Nanobody mutants against the UPF0235 protein E6H58_05090

The starting design is a 118-residue nanobody that sits against helices and neighbouring loops of its target, the UPF0235 protein E6H58_05090 from Betaproteobacteria. All structures here are computed models, and all binding outcomes are predictions drawn from them.

Target sequence: MTRRPVSSTSAWPCVRETKDGVVIDLSVVPGAKRTELSGVHDGALRVRLAAPPVDGKANDELLRWLAAELAQPRRAVSLLRGTSSRRKQVLVKVALADVLTWLLAQPSLH

Starting design: QVQLQESGGGLVQAGGSLRLSCTTSGFSVSELVMSWFRQAPGEEREFVGRILLTDGGIRYADSVKGRFTISRDNAKNTFYLQMNSLKTEDTAVYYCAAIRRGGTDFYWGQGTQVTVSS

A model of the two together, with the target as the first chain:
């Protein structure tokens, strides 16, 4: 079986480059046993969070997890929108190519 | 625009070692996010490892950590996968993939077969 075609940013509407880094749209589900990516939901990356559904704790877990996934320090990851919402926007201070490669590597997005 | 050529595959006994190369043209390896993937017969493509553009950090799949090492040689425009302590489960076609700084399209090599016999 041959390898699937390459992806582009139009194939990933949840990801966009800005002058400050890459903005990622996420849809979070707190109260899970472990933090993991679980697909796309309504144009956002769906993430189950191993944190109670309390804004501060859920937000902290999301940012910690994303930094670890992208192999970046915690300070490179910040919440832009969605402090009290399941729909979140997170800024990551990485190259777009690193985010796209990370997405390509995720089996749950296939 | 970017052309990738894998080499170094072959037949090797379990416990052995093999080094794969991915030579690039059109762009320097320092301008690319380079990654290795593999695909065994009847299975989906599996991520093996990548080197980040942002800081040069390297990430590996859990199944290969401690056994595989990614490196690059800018002068030779070549990206390497050193595979040690090989297992029969490592049998697959290995692909290098690249994406440019500022680009959104992936470029793929043709793949090189690695076969690990018991």
């Amino acid at each position: 079986m041959t390898r699937r075609p390459v992806s582009s940013t139009s194939a990933w509407p949840c990801v966009r480059e800005t002058k400050d880094g890459v903005v990622i749209d996420l849809s979070v589900v707190p109260g899970a046993k472990r933090t993991e990516l679980s697909g796309v939901h309504d144009g956002a990356l769906r993430v189950r969070l191993a944190a109670p559904p309390v804004d501060g704790k859920a937000n902290d877990e999301l940012l910690r997890w994303l930094a670890a996934e992208l192999a970046q320090p915690r300070r490179a990851v910040s919440l832009l929108r969605g402090t009290s919402s399941r729909r979140k926007q997170v800024l990551v201070k990485v190259a777009l190519a690193d985010v796209l490669t990370w997405l390509l590597a995720q089996p749950s997005l296939h | 625009q970017v052309q990738l050529q894998e080499s170094g595959g072959g037949l090797v006994q379990a416990g052995g070692s093999l080094r794969l190369s991915c030579t690039t043209s059109g762009f320097s390896v320092s301008e690319l996010v380079m990654s290795w993937f593999r695909q065994a017969p009847g299975e989906e493509r599996e991520f093996v490892g990548r080197i980040l553009l942002t800081d040069g950090g390297i990430r590996y799949a859990d199944s290969v950590k401690g056994r595989f090492t990614i490196s690059r040689d800018n002068a030779k425009n070549t990206f390497y996968l050193q595979m040690n302590s090989l297992k029969t489960e490592d049998t697959a076609v290995y692909y290098c993939a690249a994406i440019r700084r500022g680009g959104t399209d992936f470029y793929w090599g043709q793949g090189t077969q690695v076969t690990v016999s018991s």

Numbering is sequential along each chain and follows no antibody scheme. The binder mainly covers the target helix running from L96 to A105. Its CDR1 residue V33 touches target A97 and T101, while framework residues F37, F47 and W108 gather around target L104 and A105. CDR3 lays I99, T104 and F106 against target L100. CDR2 hydrogen-bonds to target D98 through L53 and T54, and reaches the backbone of target A68 and E69 through R59.

Each mutant adds one binder mutation to the working design, meaning the best design so far.

1. Q: Rate L to Y at position 52, in CDR2: helps, hurts, or neutral?
A: It helps predicted binding, and the mutant becomes the working design. Leucine touches only target D98. Tyrosine keeps that contact, extends across target E69, L70 and A71, and hydrogen-bonds to the E69 backbone. Its ring and hydroxyl probably help by bridging two segments of the target.

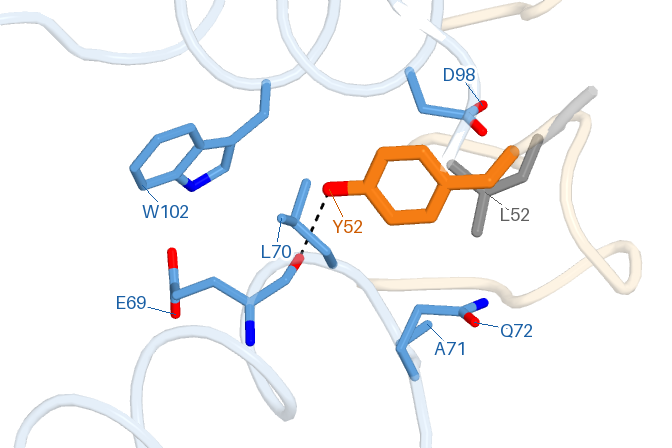
L to Y at binder position 52, with the old side chain gray, the new one orange, and target residues including E69, A71 and D98 blue. The close-ups each come from a single predicted structure, whose polar contacts are dashed; the text follows the consensus of the predictions, so the two can differ.

2. Q: Does I to H at position 99, in CDR3, impair binding?
A: Yes, predicted binding is severely impaired, so I99 stays. Isoleucine rests against target A97 and L100, a nonpolar patch that may suit polar histidine poorly. The mutant cannot be placed reliably, so its contacts are unknown.

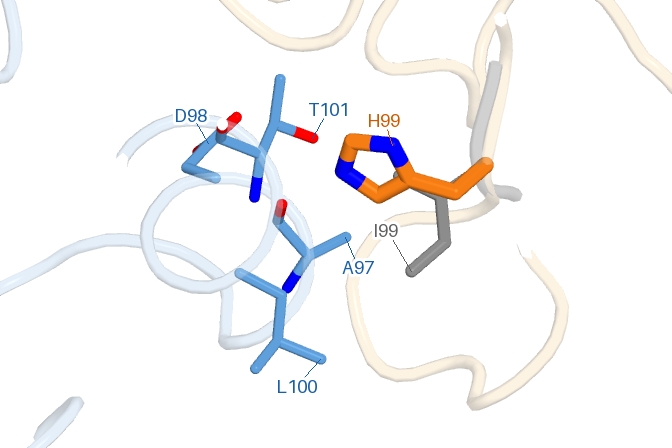
I to H at binder position 99, overlaid on the earlier design's pose, near target A97 and L100.

3. Q: After L to R at position 53, in CDR2, does the binder bind more or less avidly?
A: Far less avidly, the prediction suggests, and L53 stays. Leucine hydrogen-bonds to target D98 through its backbone. A long, charged side chain might unsettle this loop, but the mutant's position is too uncertain to confirm a cause.

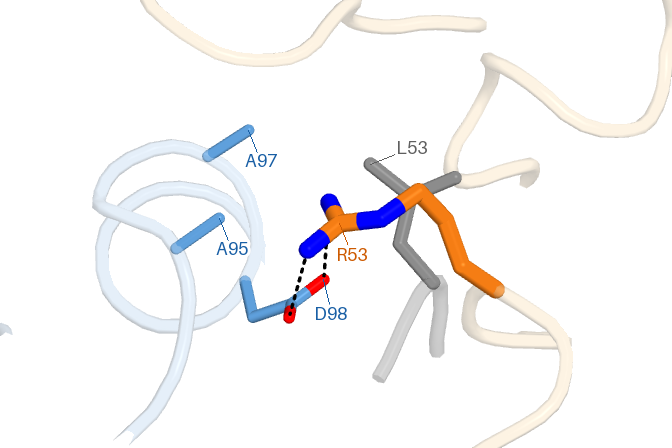
L to R at binder position 53, near target A95, A97 and D98.

4. Q: Is F to V at position 106, in CDR3, bad news for binding?
A: No, good news: predicted binding rises sharply, and V106 joins the working design. Phenylalanine touches target L100, T101 and L104, whereas valine touches only L104. Binder I99 gains contact with target T101. The smaller residue may let its neighbours settle, though the contacts do not explain so large a gain.

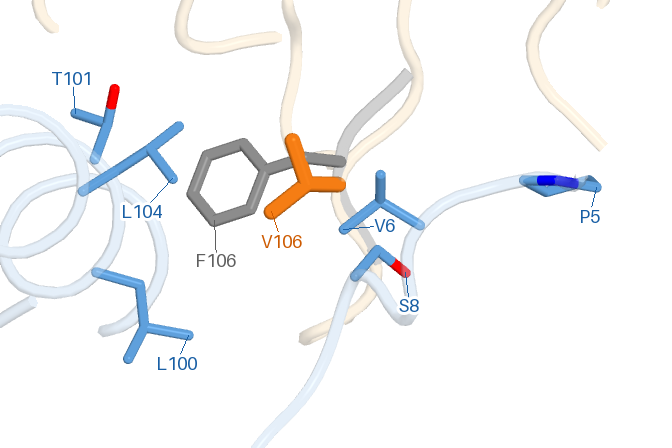
F to V at binder position 106, near target L100, T101 and L104.

5. Q: Rate V to P at position 106: helps, hurts, or neutral?
A: Neutral, by prediction, so V106 stays. Proline meets target L104 just as valine does, which suggests that either compact, nonpolar side chain can supply this contact.

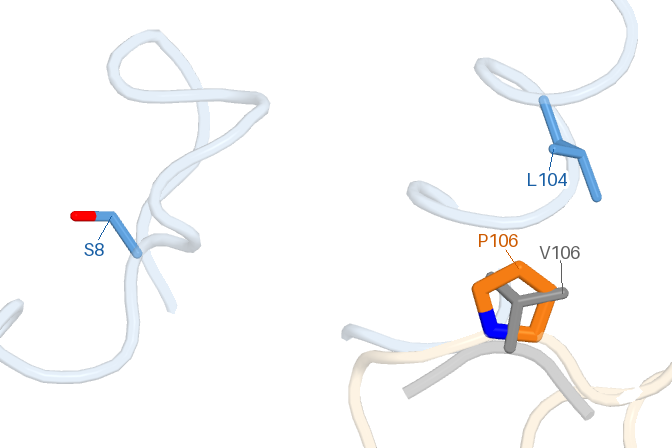
V to P at binder position 106, near target S8 and L104.

6. Q: Does L to I at position 53 impair binding?
A: No, modelled binding is left about the same, and the working design keeps L53. Both residues hold target D98 by a backbone hydrogen bond, which seems indifferent to where the side chain branches.

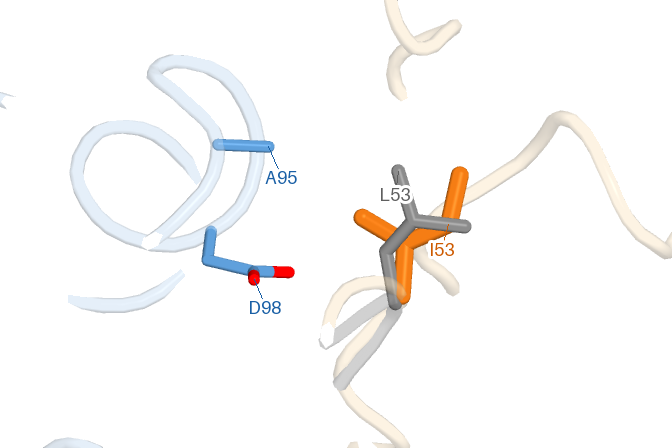
L to I at binder position 53, near target A95 and D98.

7. Q: After V to A at position 33, in CDR1, is binding more or less avid?
A: More avid, according to the prediction, and A33 enters the working design. Alanine touches target A97 and T101, as valine does. Around target T101, binder R50 gains contact, while binder S35 loses a hydrogen bond and Y52 loses a contact. Less bulk may let the helix seat more comfortably, although no single contact accounts for the gain.

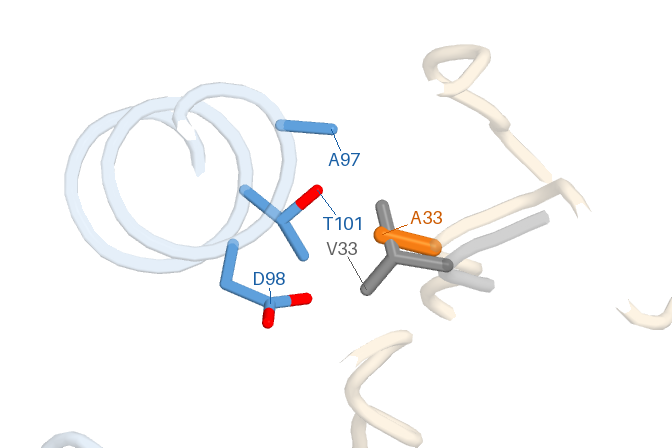
V to A at binder position 33, near target A97, D98 and T101.

8. Q: Is Y to R at position 52 bad news for binding?
A: Yes, predicted binding suffers badly, so Y52 stays. Arginine still touches target A71 and D98, and hydrogen-bonds to Q72 and the L70 backbone, but it gives up target E69 and W102. The binder shifts, and its A33, R50 and D55 each lose a contact. New hydrogen bonds apparently cannot replace the fit of the ring.

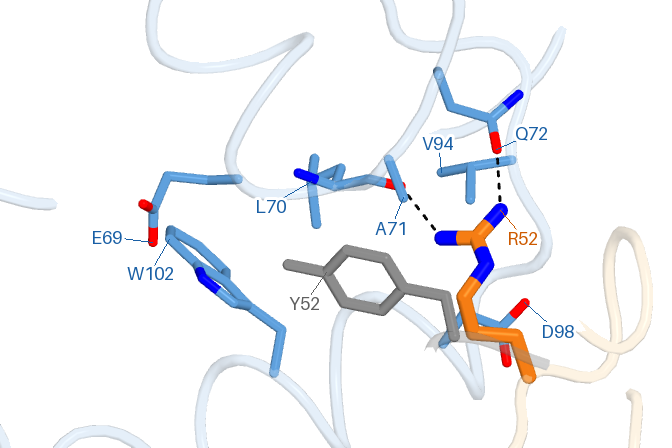
Y to R at binder position 52, near target E69, L70, Q72 and W102.

9. Q: Rate Y to A at position 52: helps, hurts, or neutral?
A: It hurts predicted binding greatly, and Y52 is retained. Alanine only grazes target D98, losing the hydrogen bond and broad packing of tyrosine. Binder R50 and R59 form a hydrogen bond and a salt bridge, respectively, with target E69, but these seem too little to compensate.

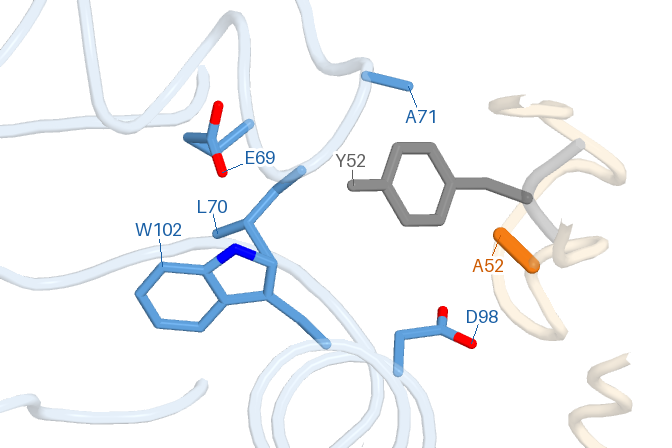
Y to A at binder position 52, near target E69, D98 and W102.

10. Q: Does L to P at position 53 impair binding?
A: Yes, severe impairment is predicted, and L53 stays. Proline lacks the backbone NH that leucine can donate to target D98, and it restricts the shape of the loop. Either could explain the loss, but the mutant has no dependable modelled position to check against.

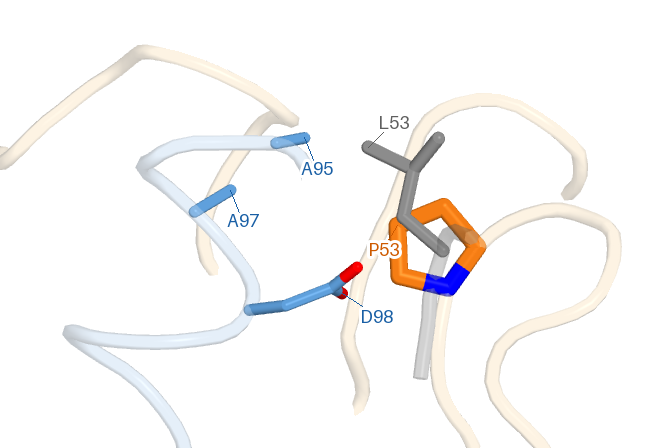
L to P at binder position 53, overlaid on the earlier design's pose, near target A95 and D98.

11. Q: After V to F at position 106, does the binder bind more or less avidly?
A: Apparently neither: predicted binding looks unchanged, and V106 stays. The ring recovers target L100 and T101, while binder A33 loses target A97 and binder T104 loses target L100. This reverses mutant 4 without undoing its gain. The binder now carries A33, so the cost of bulk at 106 may depend on position 33.

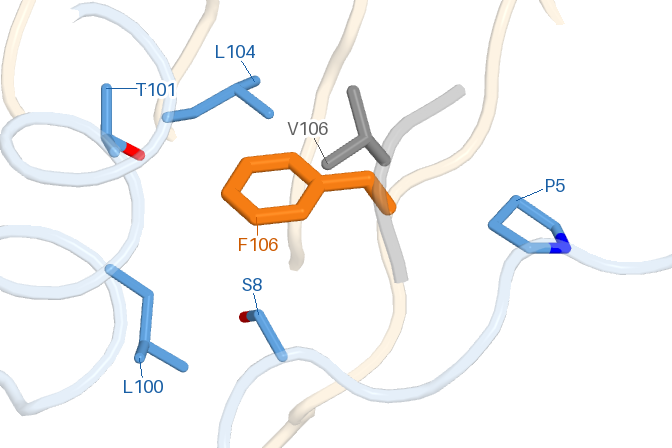
V to F at binder position 106, near target L100, T101 and L104.

12. Q: Is R to Y at position 50, in CDR2, bad news for binding?
A: Yes, modelled binding falls steeply, so R50 stays. Tyrosine keeps arginine's contacts with target T101 and W102 and adds A105. However, binder A33 loses target T101, and binder R59 trades target A71 for a salt bridge with E69. The rigid ring may disturb packing that flexible arginine accommodates.

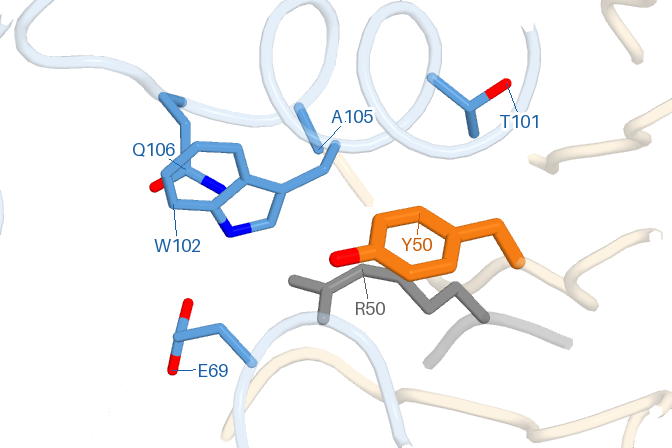
R to Y at binder position 50, near target T101, W102 and A105.

13. Q: Rate T to V at position 104, in CDR3: helps, hurts, or neutral?
A: The prediction is neutral, and the binder keeps T104. Valine preserves the contact with target L100 and exchanges target T9 for S10. The side chains are similar in shape, so threonine's hydroxyl appears dispensable.

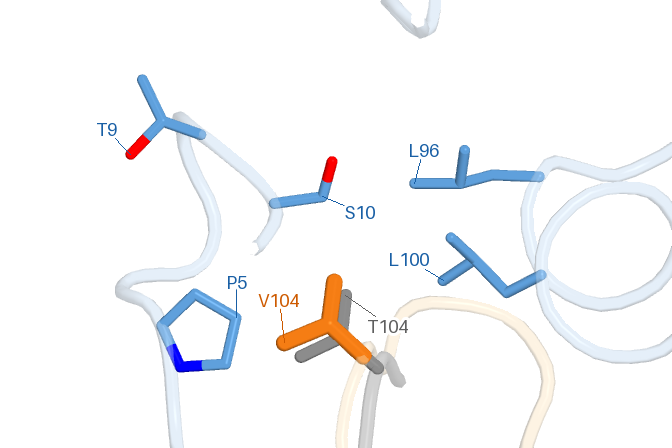
T to V at binder position 104, near target T9, S10 and L100.

14. Q: Does S to E at position 35, in CDR1, impair binding?
A: No, predicted binding holds level, and S35 stays. Serine hardly reaches target T101, while the longer glutamate rests against it. Binder T104 loses target T9. The added charge finds no salt bridge, which may be why the extra reach earns nothing.

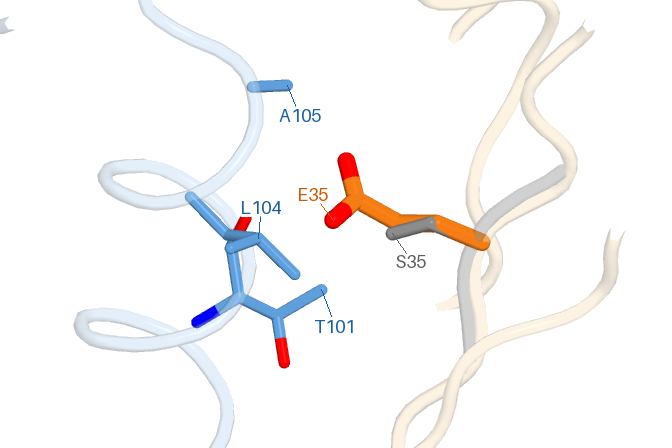
S to E at binder position 35, near target T101, L104 and A105.

15. Q: After I to L at position 99, is binding more or less avid?
A: Neither, as modelled, so I99 stays. Leucine keeps target A97 and L100 and adds T101. Set beside the histidine mutant, this suggests that nonpolar character matters more here than exact branching.

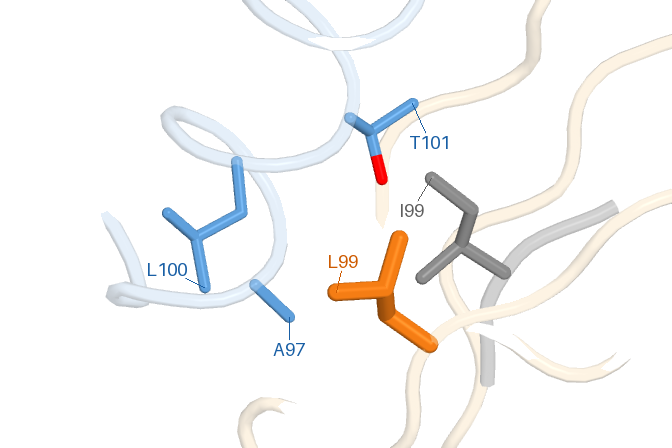
I to L at binder position 99, near target A97, L100 and T101.

16. Q: Is Y to L at position 52 bad news for binding?
A: Yes, predicted binding suffers, and Y52 stays. Leucine touches target A71 and D98 but loses E69, L70 and W102, including the hydrogen bond. The drop is milder than with alanine or arginine, perhaps because leucine fills part of the space without adding charge.

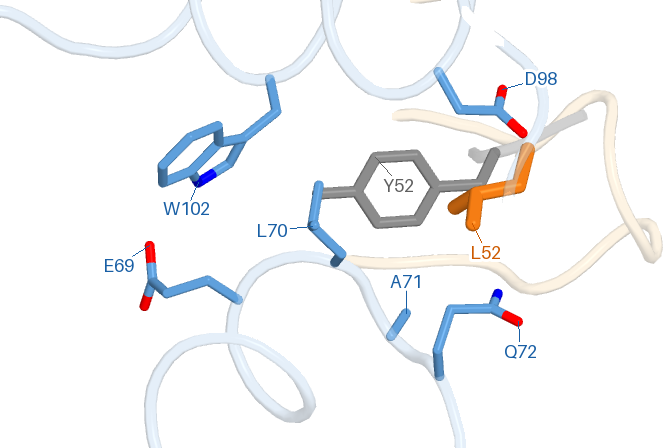
Y to L at binder position 52, near target E69, A71, D98 and W102.

17. Q: Rate L to I at position 53, now with binder A33 in place: helps, hurts, or neutral?
A: Again neutral in the prediction, so L53 stays. The backbone hydrogen bond to target D98 persists. Binder R50 adds one to the backbone of target E69, without evident benefit.

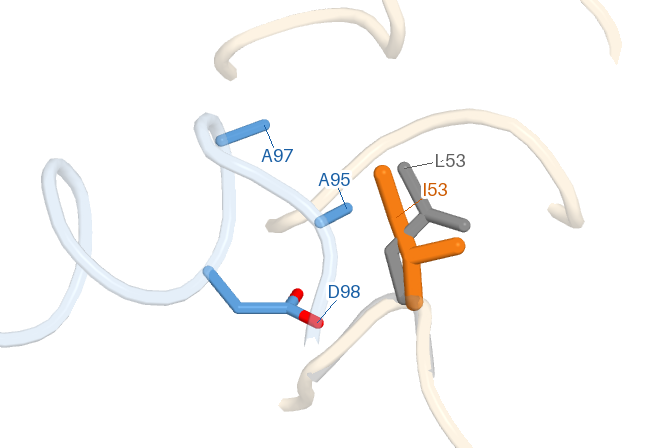
L to I at binder position 53, near target A95, A97 and D98.

18. Q: Does L to V at position 53 impair binding?
A: No, binding is expected to remain about the same, and L53 is kept. Valine preserves the backbone hydrogen bond to target D98, so a shorter aliphatic side chain seems sufficient.

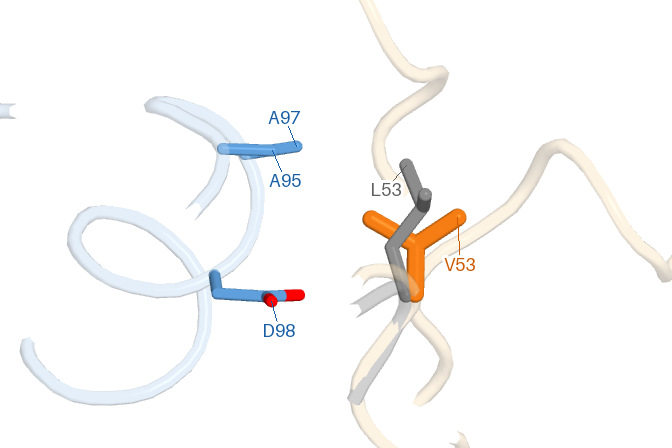
L to V at binder position 53, near target A95, A97 and D98.

The best design overall carries V to A at position 33, L to Y at position 52 and F to V at position 106. It is predicted to bind far better than the start, with a confidently modelled interface.

Final design: QVQLQESGGGLVQAGGSLRLSCTTSGFSVSELAMSWFRQAPGEEREFVGRIYLTDGGIRYADSVKGRFTISRDNAKNTFYLQMNSLKTEDTAVYYCAAIRRGGTDVYWGQGTQVTVSS

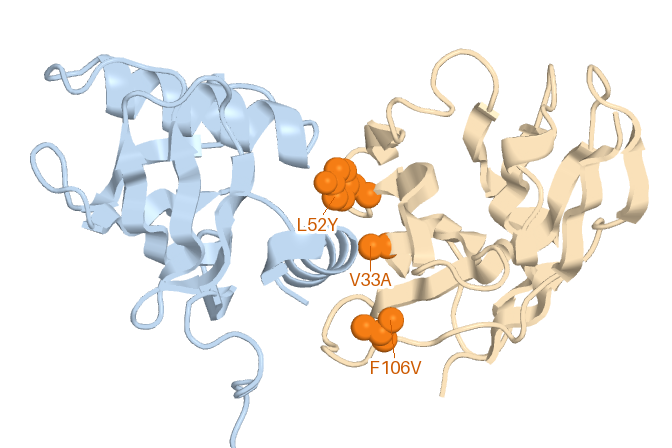
The whole final complex, with the target pale blue, the binder pale orange, and side chains that differ from the start as orange spheres.

What does this target want from a binder? The predictions favor mostly nonpolar cover for its L96 to A105 helix, with CDR2 hydrogen bonds to target D98 and the backbone around E69. At binder position 52 they favor tyrosine, which spans both regions, over leucine and especially over alanine or arginine. Binder position 53 does best with leucine, isoleucine or valine, its backbone joining binder T54 in holding target D98. Proline and arginine are the residues to avoid there.

Along the helix, the predictions favor alanine over valine at binder position 33, arginine over tyrosine at 50, and isoleucine or leucine over histidine at 99. A compact residue suits binder position 106, although phenylalanine does about as well once A33 is present. Binder positions 35 and 104 tolerate the one mutation tried at each. Framework residues F37, F47 and W108 cover target L104 and A105 in both the starting and final designs, but their importance is untested.